Side-chain swaps in a minibinder for peptidyl-prolyl cis-trans isomerase-like 1

The starting design is a 78-residue minibinder that rests two helices and a loop-and-strand segment against peptidyl-prolyl cis-trans isomerase-like 1 (PPIL1). All structures and outcomes here are computed, and none has been confirmed by experiment.

Target: MATDVAFDTSMGSFTVELYNSHAPKTCKNFATLAQRGYYNNVIFHRIIPNFMVQTGDPTGTGRGGSSIYGEKFEDEIRADLKHTGAGILSMANSGPNTNGSQFFVTLAPTPWLDGKHTIFGRVKSGMRVIQRMGLVKTNGEDRPVDEVKIIRARVVEEGEE

Starting binder: MSDEEYEKILEVLFIQILKYFKKDFKKPSKDRGIYLDKEDVKEMVKYYLEYEKIYSERTGKNNSSRTSFVKNVLKELE

In silico complex, binder last:
């Protein structure tokens, strides 16, 4: 069972740790997609300063991406997990029980998202890379003017660097 | 939260509420993201008004036009 996923991006590397006990179905989906190369060459299509960075859509449109379970799967909302600060790994969606492959990392507290988005991990290392992403120039649709992308995502084996 | 953090969060909340208001309130977004249906926008408005009160009380600063707009959005949703 994967505990960490490493990302090499056009702006540097970061690693997230997964909350497998709190959100087992979401974590399995995320780790499996990462291992399959599903996230490779996927852009951060939406970055909002002081709020979050969003990615995980192979089409890059914001409307795409599927899970290993099908187009959509249920939320895993835990009362003891809240969007309390920067570096929280959470699922993007289009309403209740609409998780696919898209996810975001917070840049600040976002408590209005509590109970609505599955929290399934946190940034373990490389938060400075995420913070720098939050400062890139974006257009009127919050898309980076200069492309920011995941070059490669991979599951980190227990004890591995 | 610090005064600076409240100021930043208030800006985020206002811009997202404004974007929702410029679109059809009755249709969920097909984009995956920070989902903004009617109930989500109500929650954002509640946080905006709460944080604006705290920020205003602590700093003496306020933005009455934004607050009035956000209150009107709440009325539209109720």
């Amino acid at each position: 069972m994967a505990t960490d996923v490493a990302f090499d991006t056009s702006m540097g590397s970061f690693t997230v740790e997964l909350y497998n006990s709190h959100a087992p179905k979401t974590c399995k989906n995320f780790a499996t997609l990462a291992q399959r190369g599903y996230y490779n060459n996927v852009i951060f299509h939406r970055i909002i300063p002081n709020f979050m960075v969003q990615t995980g859509d192979p089409t890059g449109t914001g409307r795409g991406g599927s899970s290993i379970y099908g187009e959509k799967f249920e939320d895993e909302i835990r009362a003891d997990l809240k969007h309390t600060g920067a570096g929280i790994l959470s699922m993007a969606n289009s309403g209740p029980n609409t998780n696919g492959s898209q996810f975001f990392v917070t840049l600040a507290p976002t408590p209005w998202l509590d109970g609505k988005h599955t929290i399934f991990g946190r940034v373990k290392s490389g938060m400075r890379v995420i913070q720098r992403m939050g400062l890139v120039k974006t257009n009127g649709e919050d898309r980076p003017v200069d492309e920011v992308k995941i070059i490669r995502a991979r599951v980190v084996e227990e004890g591995e660097e | 939260m610090s005064d600076e953090e409240y100021e930043k969060i208030l800006e985020v909340l206002f811009i997202q509420i404004l974007k929702y208001f410029k679109k059809d309130f009755k249709k969920p977004s097909k984009d995956r993201g920070i989902y903004l249906d009617k109930e989500d926008v109500k929650e954002m408005v509640k946080y905006y008004l709460e944080y604006e009160k705290i920020y205003s009380e602590r700093t003496g600063k306020n933005n009455s036009s934004r607050t009035s707009f956000v209150k009107n959005v709440l009325k539209e949703l109720e």

The binder's Ile9, Val12 and Leu13 in helix 1, with Met44 and Tyr47 in helix 2, surround target Trp112. Its Ile34, on strand 2, occupies a hydrophobic pocket of target Phe51, Met52, Phe104 and Leu113, while Arg32 in the preceding loop hydrogen-bonds to polar surface nearby. Each mutant is compared with the reference, the best design so far.

1. L13I, I34E and Y47L leave predicted binding about the same. Ile13 and Leu47 still cover target Trp112. Glu34 gives up the pocket for a salt bridge to target Arg46, despite the like charge of target Asp142 nearby. That bridge, and another from binder Asp31 to target Arg63, may offset the lost burial.

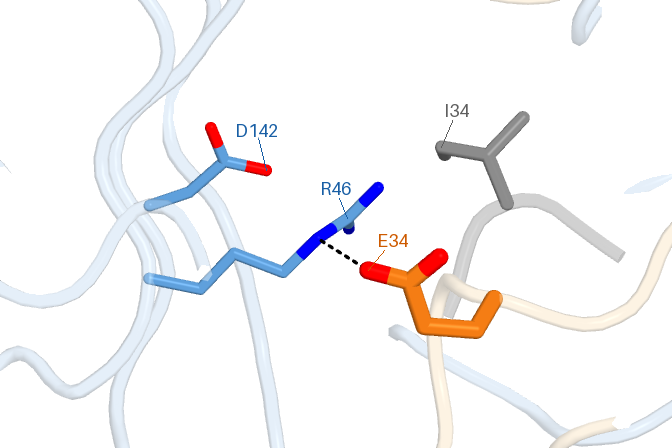
I34E near target Arg46 and Asp142, with the old binder laid onto the new pose (old side chain gray, new orange, target blue). Throughout, dashed lines are the polar contacts of just the one model drawn; some don't hold up in repeat predictions, and the text doesn't count them.

2. V12I, Q16N and E43D make a poorer predicted binder. Ile12 keeps its neighbors and Asp43 forms a salt bridge with target Lys116, but the shorter Asn16 hardly reaches target Phe51. Binder Lys19 also comes near target Arg46, so thinner packing and charge repulsion could both contribute.

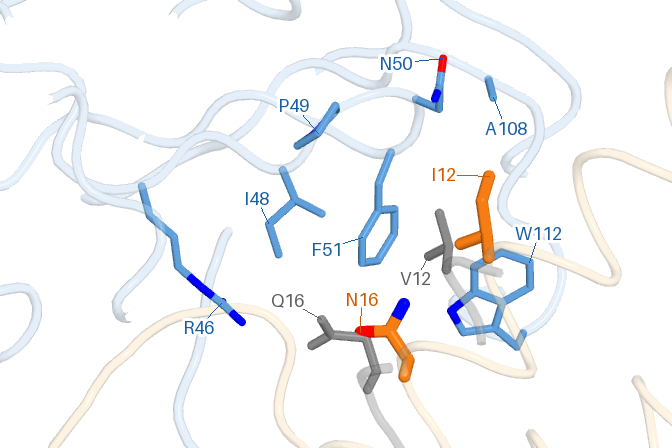
V12I and Q16N with target Asn50, Phe51 and Trp112.

3. With L13N, R32M and I34V, the mutant is a far poorer predicted binder. It cannot be placed reliably, so its contacts are unknown. The swaps put an amide beside target Trp112, remove the loop's guanidinium and shrink the pocket residue, and their effects cannot be separated.

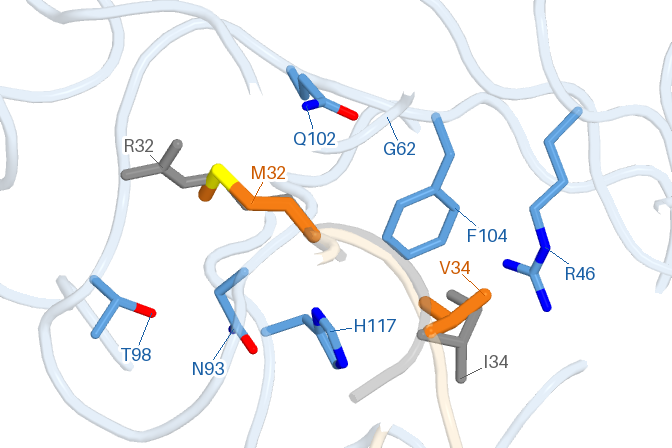
R32M and I34V with target Arg46, Gln102 and Phe104.

4. L13R, E43W and Y47H also give a far poorer predicted binder, again with no dependable placement. Leu13 and Tyr47 both lay against target Trp112, and more polar replacements may suit that ring badly. A bulky indole at binder position 43, previously beside target Lys116, could also interfere.

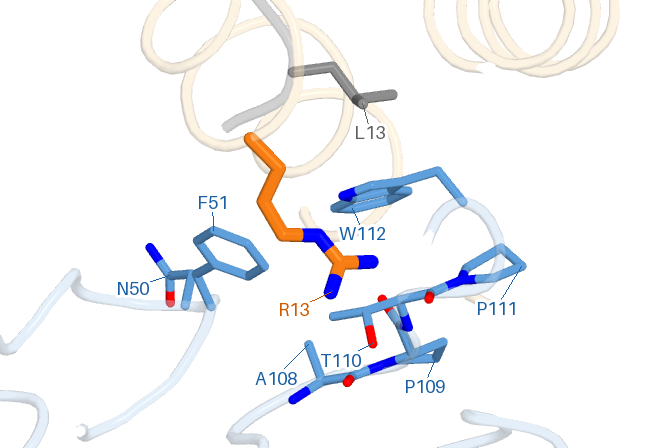
L13R, laid onto the earlier design's pose, near target Pro109, Pro111 and Trp112.

5. The mutant carrying V12I, I34A and Y47M is a poorer predicted binder. Ile12 and Met47 preserve their contacts. Ala34 gains a backbone hydrogen bond to target His117 but no longer reaches Met52, plausibly underfilling the pocket without the compensating salt bridge of Glu34. V12I, shared with mutant 2, is also a suspect.

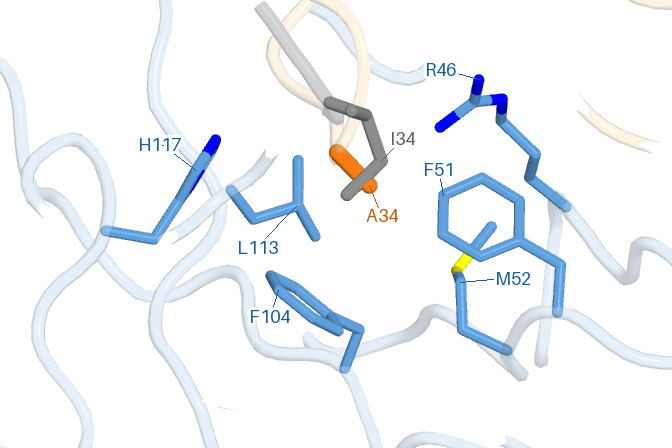
I34A with target Phe51, Met52, Phe104 and His117.

6. K8N, I34F and E43N produce a better predicted binder, which becomes the reference. Phe34 keeps the pocket contacts and extends to target Arg46 and His117, as suits a broad ring in an aromatic recess. Asn8 stays against target Asn50, and Asn43 trades target Lys116 for a hydrogen bond to the Trp112 backbone. Fuller pocket packing is a likely contributor, though not isolated.

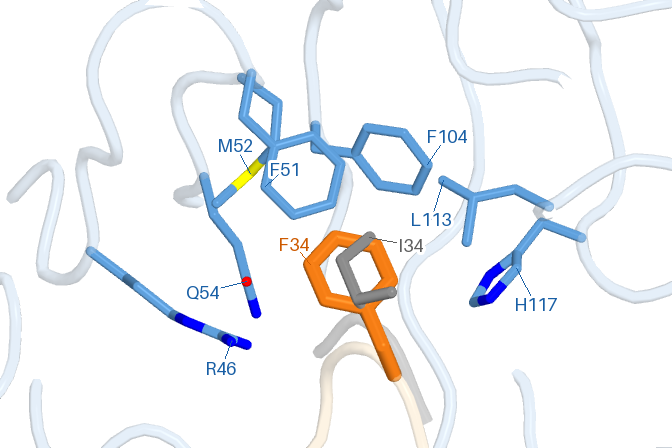
I34F with target Arg46, Phe51, Phe104 and His117.

7. K30M, R32S and Y47I yield an equivalent predicted binder, and the reference stays. Ser32 loses arginine's hydrogen bonds and merely grazes target Gln54, at surprisingly little net cost. Met30 is as peripheral as the lysine was, and Ile47 covers target Pro111 and Trp112 as tyrosine did.

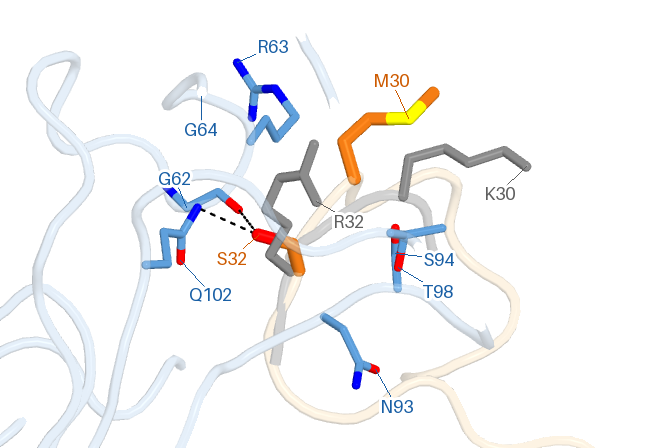
R32S and K30M with target Gly62, Arg63 and Gln102.

8. Combining Q16L, L36F and Y47I gives a better predicted binder, and all three are carried forward. Gln16 only brushed the target, whereas Leu16 lies against its Phe51 and Trp112. Phe36 reaches target Trp112 and Leu113, where leucine had no stable contact. Ile47 keeps tyrosine's partners, so the added hydrophobic cover from positions 16 and 36 seems the likelier cause.

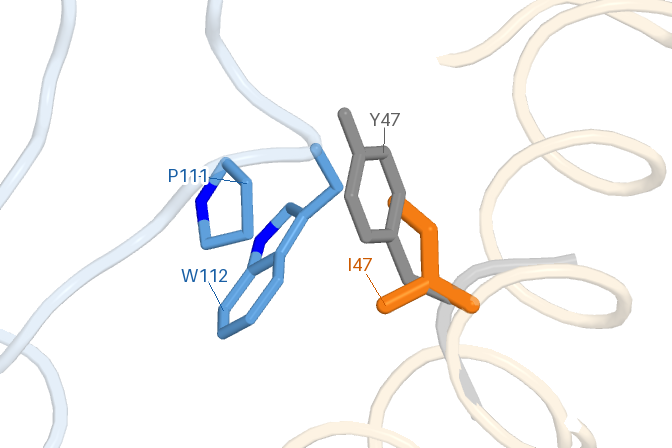
Y47I with target Pro111 and Trp112.

9. N8K and I9Q make no appreciable difference to predicted binding. Lys8 meets target Asn50 just as asparagine did. Gln9 stays against target Trp112 and exchanges packing against Pro109 for a hydrogen bond to its backbone, apparently an even trade.

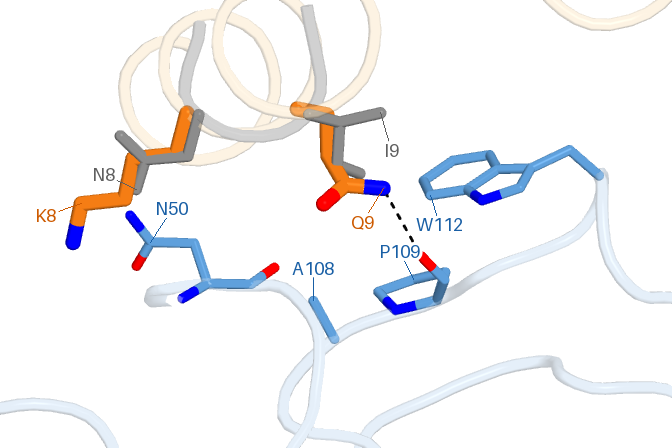
I9Q and N8K with target Asn50, Pro109 and Trp112.

10. S29V and S64K make a better predicted binder and the new reference. Neither Val29 in strand 1 nor Lys64 in helix 3 holds a target contact, so any effect is presumably indirect, perhaps through valine's preference for strands. The nearby segment does shift: binder Lys30 settles against target Ser94, and Asp31 gains a backbone hydrogen bond to target Arg46. Binder Arg32 now lies along target Arg46 and Arg63, despite their like charge, and forms a salt bridge with target Glu141.

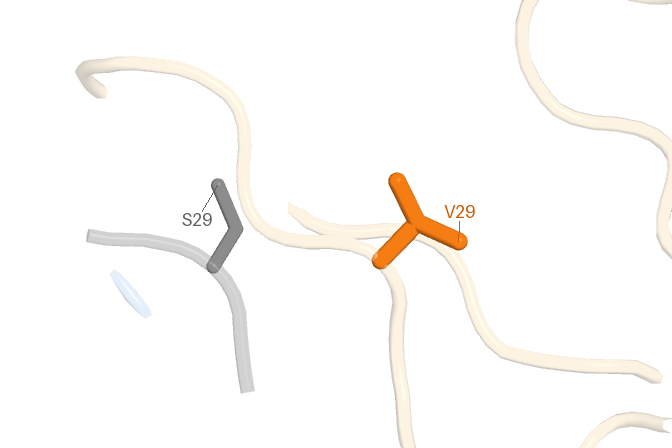
S29V, with the old binder laid onto the new pose and no target residue close enough to draw.

11. With I15N and K30M, the mutant is a comparable predicted binder. Position 15 makes no lasting target contact with either side chain. Met30 leans on target Ser94 as lysine did, suggesting that the charge there is dispensable.

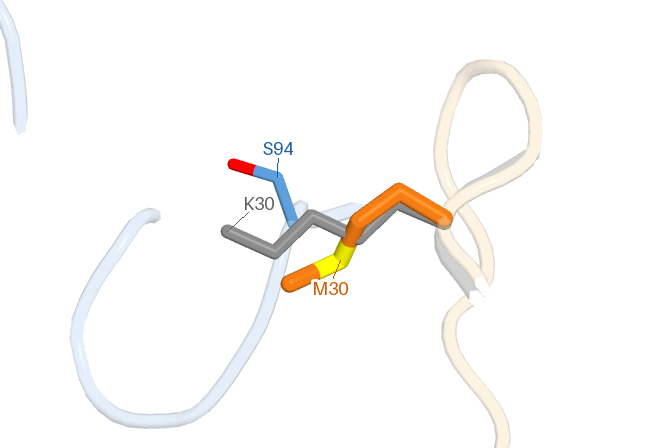
K30M beside target Ser94.

12. I9L and R32S result in a poorer predicted binder. Leu9 retains target Pro109 and Trp112. Ser32 hydrogen-bonds to target His45 but loses the Glu141 salt bridge, and binder Lys30 and Tyr35 shed contacts too. R32S was tolerated in mutant 7, so arginine may matter more in the shifted loop, though I9L could share the cost.

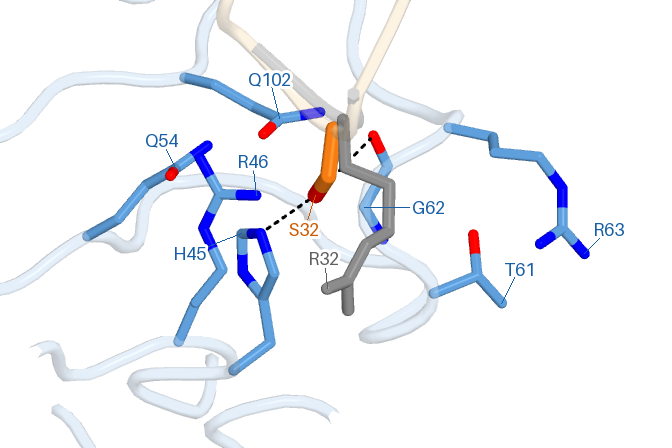
R32S with target His45, Arg46 and Gln54.

13. N8K, D31V and R32S add up to a far poorer predicted binder. Lys8 still meets target Asn50. Val31 forfeits aspartate's salt bridge to target Arg46, and Ser32 keeps only a backbone hydrogen bond to target Gln54. Stripping both charges from this segment probably loosens its hold on a strongly polar surface.

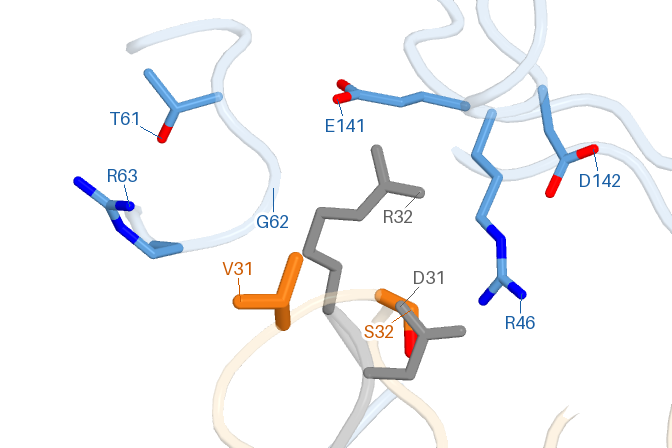
R32S and D31V with target Arg46, Arg63 and Glu141.

14. After F21K, R32F and F34I, the mutant is a far poorer predicted binder. Position 21 is off the interface. Phe32 rests against target Arg63, Ser94 and Gln102 but cannot pair with Glu141. Ile34 loses target Leu113, His117 and the backbone bond to Asn93, so both loop and pocket appear less well anchored.

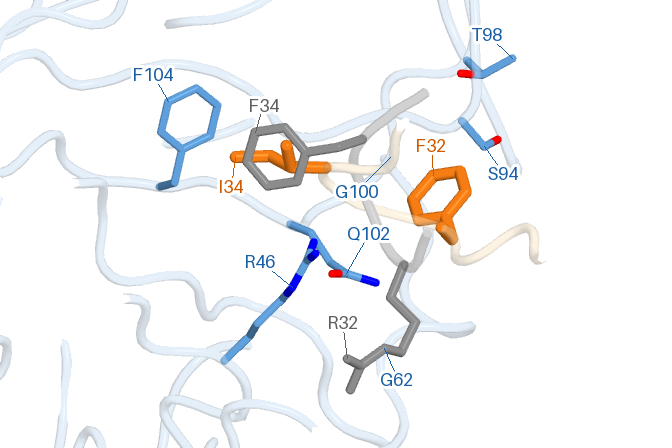
R32F and F34I with target Arg46, Ser94, Gln102 and Phe104.

15. I9L with F25G is a poorer predicted binder. Leu9 keeps target Trp112 but this time misses Pro109. Position 25 has no stable target contact, yet glycine there may loosen the binder's fold, and its Asp31 and Arg32 both lose contacts with target Arg46.

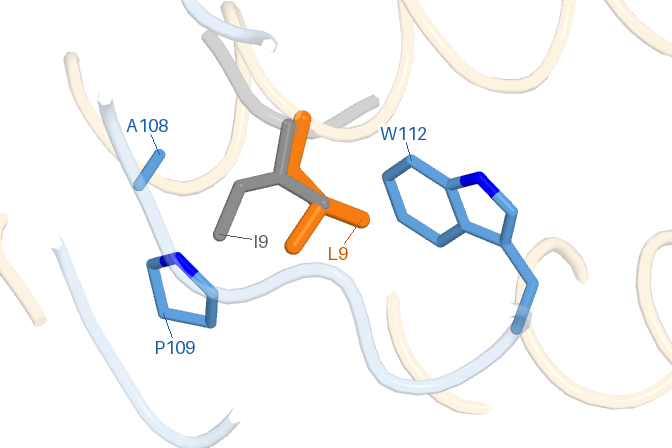
I9L with target Pro109 and Trp112.

16. N8F, R32N and D40S give a far poorer predicted binder. Phe8 remains against target Asn50. Asn32 hydrogen-bonds to target His45 and Gln54 but loses Glu141, while Ser40 scarcely reaches target Lys116, aspartate's former partner. The lost salt bridges plausibly outweigh the new hydrogen bonds.

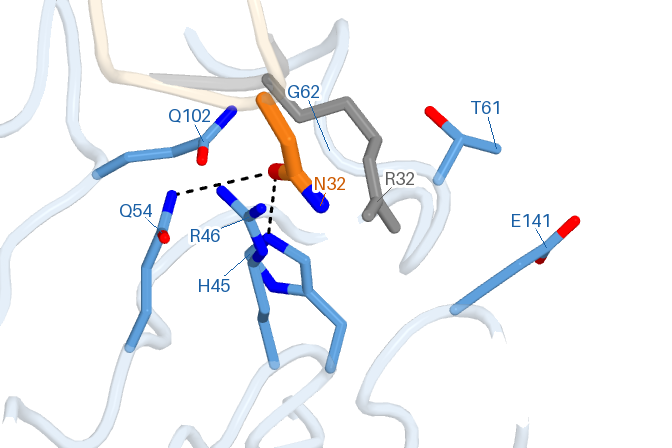
R32N with target His45, Gln54 and Glu141.

The best design overall is mutant 10, a far better predicted binder than the start, with a confidently modelled interface. It carries K8N, Q16L, S29V, I34F, L36F, E43N, Y47I and S64K.

Final binder: MSDEEYENILEVLFILILKYFKKDFKKPVKDRGFYFDKEDVKNMVKIYLEYEKIYSERTGKNNKSRTSFVKNVLKELE

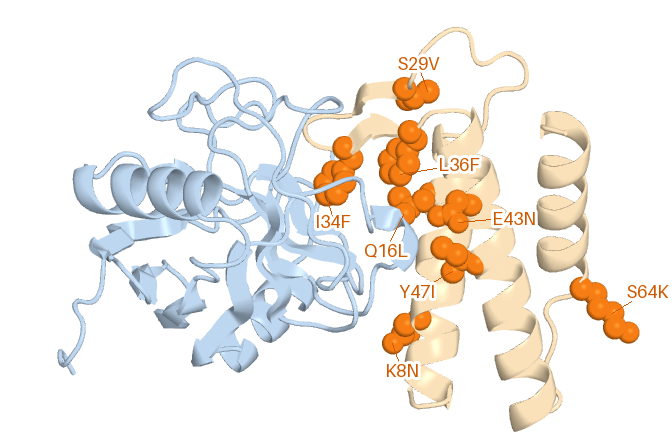
The final complex, with the target pale blue, the binder pale orange and side chains that differ from the start as orange spheres.

The predictions favor a large aromatic at binder position 34, filling the pocket of target Phe51, Met52, Phe104, Leu113 and His117. They also favor hydrophobic cover around target Trp112 from binder Ile9, Val12, Leu13, Leu16, Met44 and Ile47, although position 9 tolerates glutamine. Phe36 accompanies a gain, but its contacts come and go.

Around this core, the modelled interface prefers complementary charges: binder Asp31 with target Arg46, Arg32 with target Glu141, and Asp40 with target Lys116. Binder Gly33 and Phe34 add backbone bonds to target Asn93. Since the swaps came in groups, these assignments remain inferences. The predictions argue against polar residues at binder position 13, small ones at 34, glycine at 25, and removing those salt bridges once the loop has settled against them.